Designing a minibinder for the group II intron-encoded protein LtrA

The target is the bacterial protein LtrA, with this sequence: MSLLPPTKVGKLQATLHAKAKESPSYRFYALYDKMYRADLLWHAFRICQVNGGAAGVDGQTFDDIEEYGTKKWLVELAEELRTHRYHPEPVRRVHIPKAGKPGATRPLGIPTIRTRVVMTAAMLVLEPIFETDLQPC

The starting binder is: NERRLRALKSLLKILKVILEHYEIELEANDDDDDDEAKELKREIKKVKRMMRITRKFIREVKEEMKNQ

Here is the predicted structure of the unmutated complex.
Amino acid sequence: MSLLPPTKVGKLQATLHAKAKESPSYRFYALYDKMYRADLLWHAFRICQVNGGAAGVDGQTFDDIEEYGTKKWLVELAEELRTHRYHPEPVRRVHIPKAGKPGATRPLGIPTIRTRVVMTAAMLVLEPIFETDLQPC
Amino acid sequence: NERRLRALKSLLKILKVILEHYEIELEANDDDDDDEAKELKREIKKVKRMMRITRKFIREVKEEMKNQ
Repeated sequence: MSLLPPTKVGKLQATLHAKAKESPSYRFYALYDKMYRADLLWHAFRICQVNGGAAGVDGQTFDDIEEYGTKKWLVELAEELRTHRYHPEPVRRVHIPKAGKPGATRPLGIPTIRTRVVMTAAMLVLEPIFETDLQPC
Repeated sequence: NERRLRALKSLLKILKVILEHYEIELEANDDDDDDEAKELKREIKKVKRMMRITRKFIREVKEEMKNQ
């Protein structure tokens, strides 16, 4: 199932894309404030929910978040981001056996749902800027 | 300038988490030549570039604060 962004999120992404093309030196500090917009965090949450996956180090599941209150959970996350109190949790590292090679493993990193939502929100804001072929300074 | 610096530092923390996630995914990929590995390498380059730009702006803000 394909998940299209809400119209406001799509318009934000288009605006960021246009601004990045007009000004390669577009300042990144203004982007942080876009990451905790309610509409953007809801969209990020739904992307993560559709993708699913195992719980991270906090053991929290999407069912837990729904029982807690998804809106309340997102408002609290947005406030943490706005006030710079959000600190990323470590990924839960697991090692899984390589097929056909006993004793060999490869890492698998499982972030918390909070971390996944924040990473997704960040990429939603930053990806339009990637698509403008932003030059290194 | 303190608000700008806090925002940039917070963004850098998030970019570091994204980079760590992508690097672990690439390490888990057994085939360096498949399309998924190539896409991960492109994404890693993008995130590293954004981290460099973010660090540059942090330096600029700190220099502005020093000159005031």

All structures and changes in binding described here come from computation, not from measurement.

Round 1. What do the binder mutations A28G, in helix 1, and I53V, in helix 2, do?

Result: predicted binding is improved, and this becomes the working design. The shorter V53 keeps isoleucine's contact with the target's F28 and adds F130, so it may fit better between these aromatic rings. Position 28 only grazes the target before and after. Elsewhere, binder E27 gains a salt bridge to target R93. Neither mutation can be credited alone.

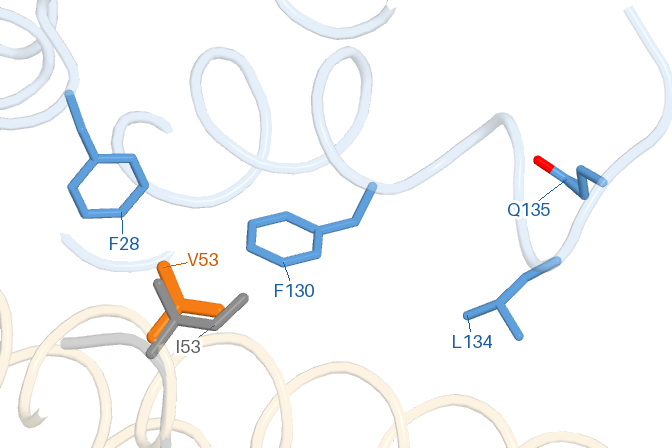
I53V near target F28 and F130, with the old side chain gray, the new one orange and target residues blue. Here and below, any dashes link polar atoms that lie close in one sampled model; some don't hold up in repeat predictions, and the text doesn't count them.

Round 2. How does the binder fare with I24A, R49K and M50L?

Result: it is expected to be a weaker binder, so all three are dropped. Alanine is too short to hold I24's contacts with the target's L108 and G109, a plausible cost. In helix 2, K49 leaves target F130 for L134 and P136, while L50 trades M123 and E127 for F28 and L134.

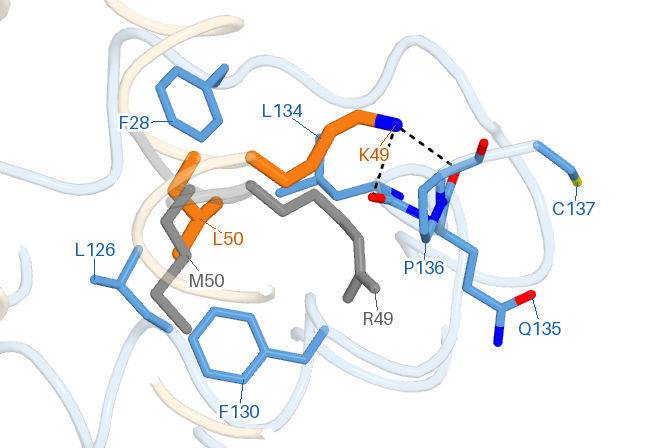
M50L and R49K near target F28, L126, F130 and L134.

Round 3. What about E20M in helix 1 and D30S in the binder's loop?

Result: predicted binding is unchanged, and the working design stays. M20 loosens the packing against target V91, and the uncharged S30 loses the salt bridge to K98. These contacts seem dispensable, unless new packing by binder I14 and V17 compensates.

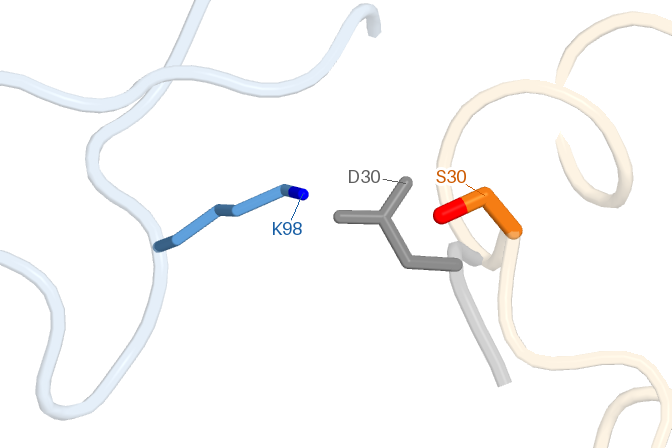
D30S beside target K98.

Round 4. What happens with S10A and R49W?

Result: the pair is predicted to be harmful and is discarded. A10 still meets the target's Y32 but has no hydroxyl to hydrogen-bond with H84. W49 rests on target F130 as arginine did. Either the lost bond or the bulky indole could be responsible.

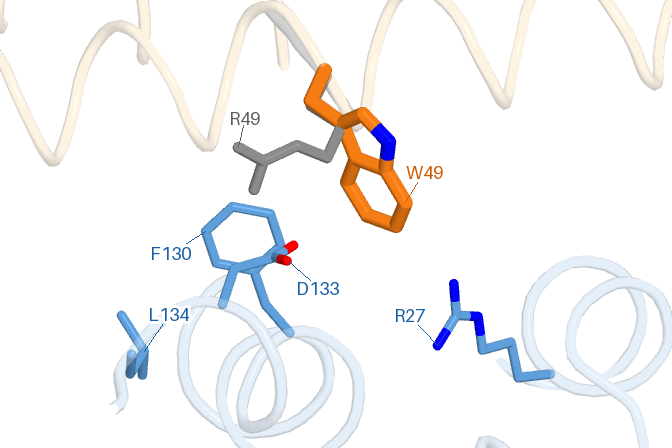
R49W near target F130, D133 and L134.

Round 5. How do A7S and K46M affect the interface?

Result: this is expected to be a stronger binder, and both mutations join the working design. S7 lies against the target's Y32, as alanine did. In helix 2, M46 gives up lysine's salt bridge to target E127 and packs on F130. Covering that ring with a flexible nonpolar chain may be worth more than the charge pair, though serine could also contribute.

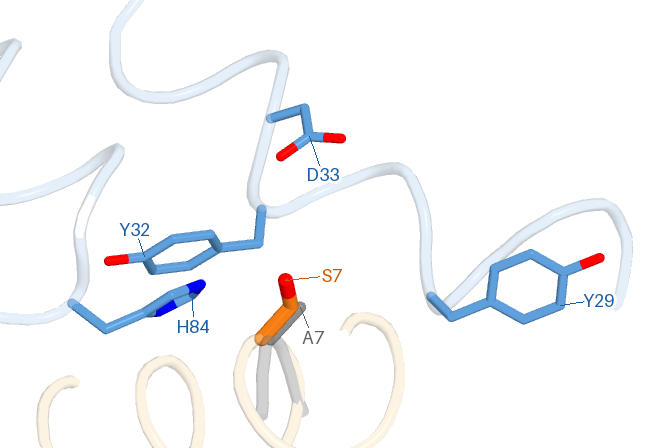
A7S near target Y32 and H84.

Round 6. What comes of K13L, V17L and G28F, all in helix 1?

Result: predicted binding is reduced, and the set is left behind. L13 largely loses touch with the target's P88, while L17 adds T115. The large F28 of the binder settles on target P107 and L108 as binder I24 loses those residues and G109. This suggests that the new ring crowds out a useful neighbor.

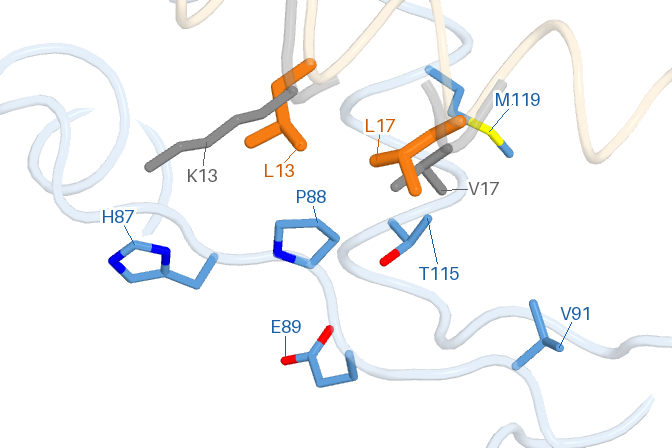
V17L and K13L near target P88, T115 and M119.

Round 7. And R6L, I18T and H21Y along the same helix?

Result: together they are predicted to be helpful, and all are carried forward. Y21 keeps histidine's contacts with the target's P111 and M119, and its longer ring reaches G109. T18 holds M119 but releases M123, and L6 stays on H84. Binder S7 now hydrogen-bonds to target H84 in place of S10, and binder K13 bonds to H87. The gain may reflect both the tyrosine's reach and a reseated helix.

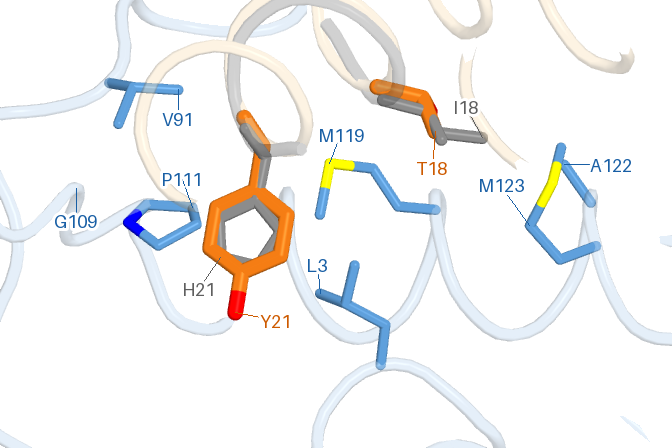
H21Y and I18T near target G109, P111, M119 and M123.

Round 8. Do R4E and K13R make a difference?

Result: they are predicted to be harmless, but with no gain they are not kept. E4 adds a hydrogen bond to the target's Y29. R13 stays on P88 and packs against H87 instead of hydrogen-bonding to it. The effects may cancel, or both may be small.

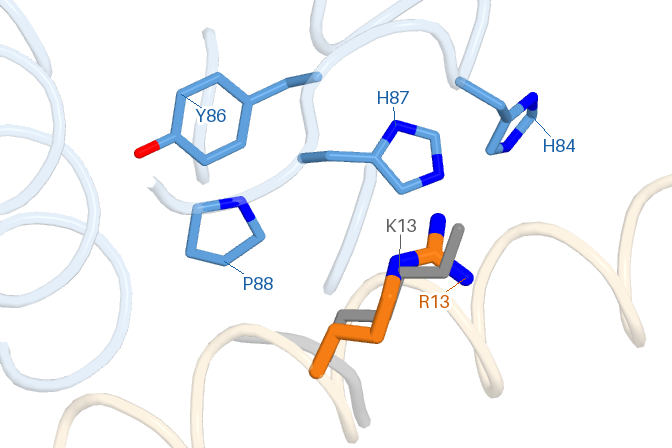
K13R beside target H87 and P88.

Round 9. What follows from L6Q and R49E?

Result: predicted binding holds level, and the working design stands. Q6 meets the target's H84 just as leucine does. E49 keeps the packing on target F130 but loses arginine's hydrogen bonds to the backbone of F130 and D133. Position 49 apparently needs neither those bonds nor a positive charge.

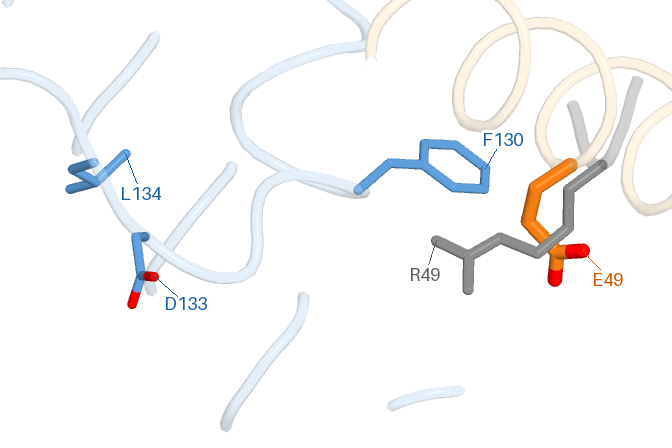
R49E near target F130 and D133.

Round 10. How do S10V and E27I fare?

Result: binding is expected to stay about the same, so neither is adopted. V10 touches the target's H84 as well as Y32, showing that a small nonpolar group can fit here. I27 keeps target P107 but cannot form the salt bridge to R93, which appears to be optional.

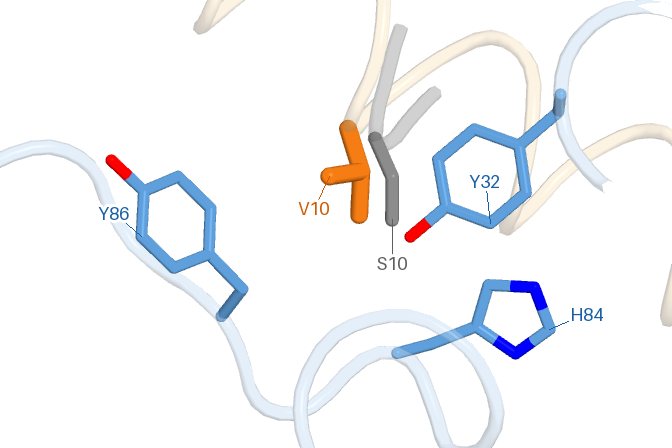
S10V near target Y32 and H84.

Round 11. What do E43R and F57Y do in helix 2?

Result: predicted binding is unchanged, and both are set aside. R43 removes a negative charge from beside the target's E127 but finds no stable partner. Y57 extends from target F28 to R27 and Y29 and hydrogen-bonds to the F28 backbone. Meanwhile binder L11 loses target F28 and binder S7 loses its bonds to H84, possibly offsetting the gains.

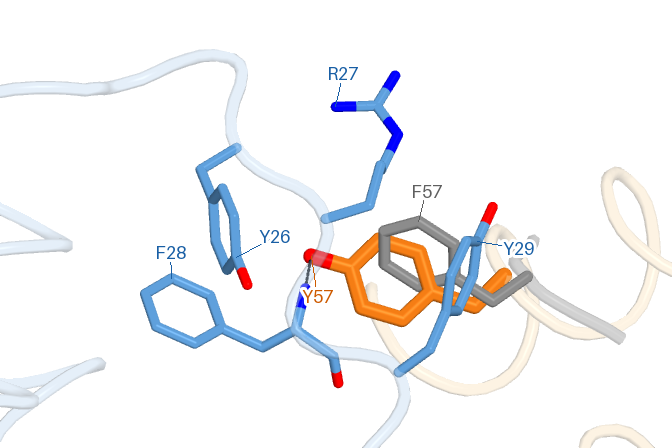
F57Y near target R27, F28 and Y29.

Round 12. What is the effect of E2L, R4E and E43K?

Result: the trio is predicted to be harmless and goes no further. Position 2 has no lasting target contact with either side chain, and E4 leans on the target's Y29 as arginine does. K43 removes the like-charge pairing with target E127, which seems to cost little in the first place.

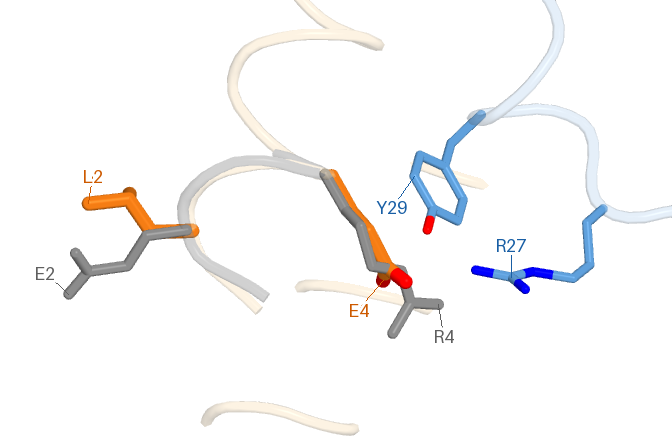
R4E and E2L, with target R27 and Y29.

Round 13. What if E43K is paired with F57Y?

Result: no change in binding is predicted, and the working design remains. K43 again has no steady partner. Y57 spreads over the target's R27, F28 and Y29, while binder L11 and V53 both lose target F28. Tyrosine seems to redistribute the packing around that ring without improving it.

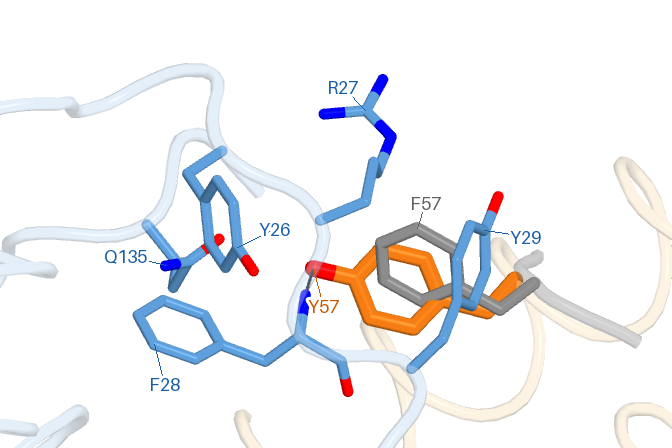
F57Y beside target R27, F28 and Y29.

Round 14. How about R3Y, R4E and K45R?

Result: predicted binding stays where it was, so these are not retained. R3 only brushes the target, whereas Y3 packs on the target's D33 and H84 and hydrogen-bonds to D33 and Y36. E4 stays on Y29, and position 45 remains out of steady contact. The contacts do not explain why the tyrosine brings no gain.

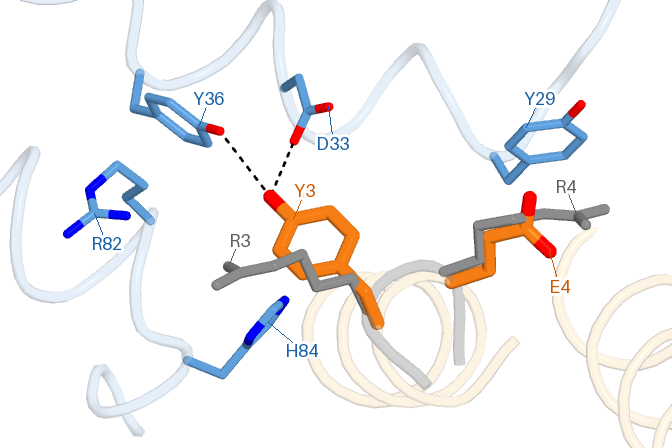
R3Y and R4E near target Y29, D33, Y36 and H84.

Round 15. What happens with leucines from Y21L and I24L?

Result: the swaps are predicted to be harmless, though neither is kept. L21 covers the target's G109, P111 and M119 and adds V91, so an aromatic ring seems unnecessary. L24 keeps P107 but shifts from V91, L108 and G109 toward R93. Leucine at 21 may be making up for some of that lost packing.

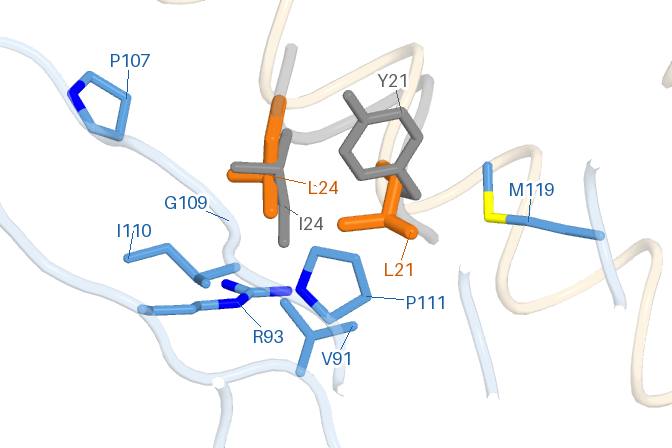
Y21L and I24L near target V91, R93, P107, G109 and P111.

Round 16. What do L11N and R49L bring?

Result: a weaker binder is expected, and both are rejected. The polar N11 abandons the target's nonpolar F28 and L126 for Y32. L49 keeps F130 but loses the backbone hydrogen bonds, and binder S7 loses its bonds to target H84. Since R49E gave up the same backbone bonds without a predicted penalty, L11N is the likelier cause, though it is not tested alone.

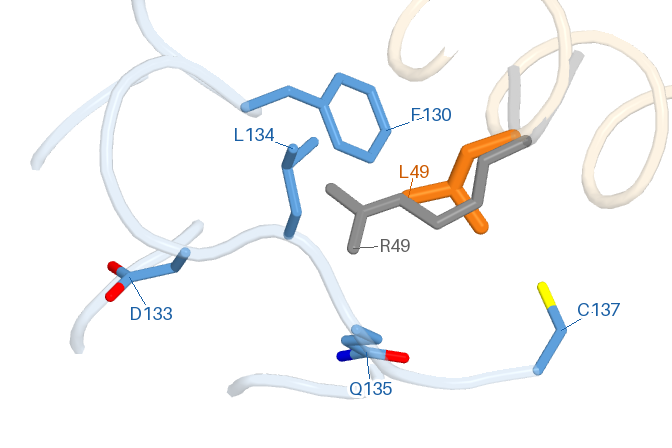
R49L near target F130, D133 and L134.

Round 17. Does combining R4E with V17I matter?

Result: predicted binding is unchanged, leaving the working design as it is. E4 hydrogen-bonds to the target's Y29. I17 retains P88, T115 and M119 and reaches V91. There seems to be room for an extra carbon here, but little reward for it.

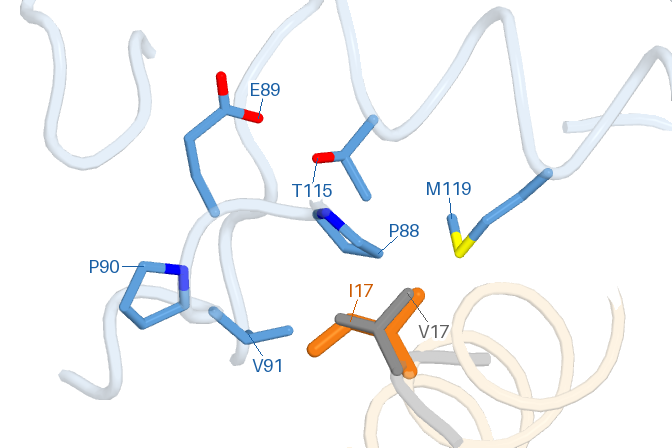
V17I among target P88, V91, T115 and M119.

Round 18. What about R4Y and S10T?

Result: they are expected to be harmless and are not carried forward. Y4 reaches the target's F28 as well as Y29, and T10 sits on Y32 like serine. Binder L8 loses target Y29 and binder T54 loses F28, so the new ring may simply replace existing packing.

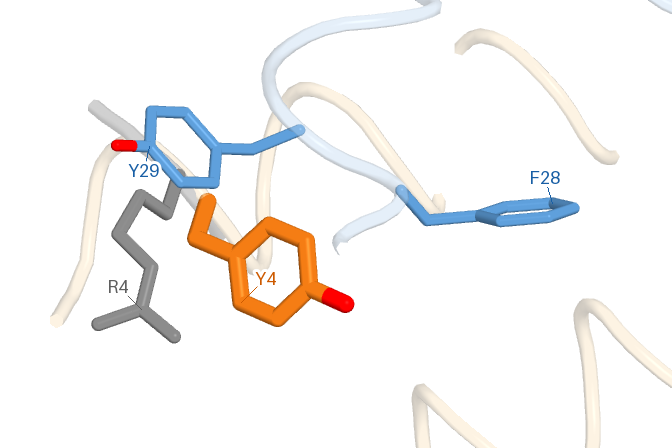
R4Y beside target F28 and Y29.

Round 19. How does the binder respond to L8V and S10V?

Result: predicted binding is about the same, and the working design is retained. The shorter V8 keeps the target's Y29 but no longer reaches F28. V10 adds packing on target H84, while binder S7 loses its backbone hydrogen bond to that residue. Both positions appear to tolerate a small branched side chain.

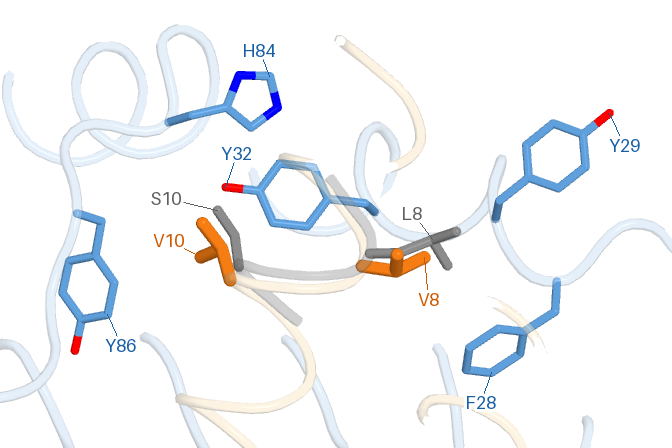
S10V and L8V near target F28, Y29, Y32 and H84.

The best design overall comes from round 7 and carries R6L, A7S, I18T, H21Y, A28G, K46M and I53V. It is predicted to bind far better than the starting binder, with a confidently modelled interface. Its sequence is: NERRLLSLKSLLKILKVTLEYYEIELEGNDDDDDDEAKELKREIKMVKRMMRVTRKFIREVKEEMKNQ

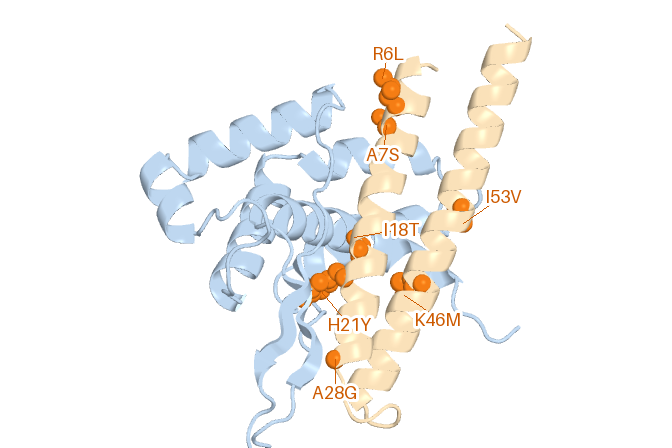
The final complex, with the target pale blue, the binder pale orange and side chains that differ from the start as orange spheres.

For this target, the predictions favor nonpolar packing from both binder helices, although mutations always come in groups and single-position preferences are inferences. In helix 1, they favor leucine at 11 against the target's F28 and L126, with I14 and L15 on V118 and L126. Valine or isoleucine suits 17, and threonine fits at 18, both beside target M119. Tyrosine or leucine suits 21 over target G109 and P111, and isoleucine or leucine suits 24 by P107. Small side chains fit at 7 and 10, next to target Y32 and H84. In helix 2, M46, M50 and V53 cover the target's F130, while V53 and an aromatic residue at 57 meet F28.

The predictions argue for caution with a polar residue at 11, alanine at 24 and a bulky ring at 28. Lysine, tryptophan and leucine at 49 also appear only in designs predicted to be weaker, while glutamate is tolerated. Adjusting charges and hydrogen bonds at positions 3, 4, 27, 30 and 43 brings no predicted gain, so the packing deserves attention first.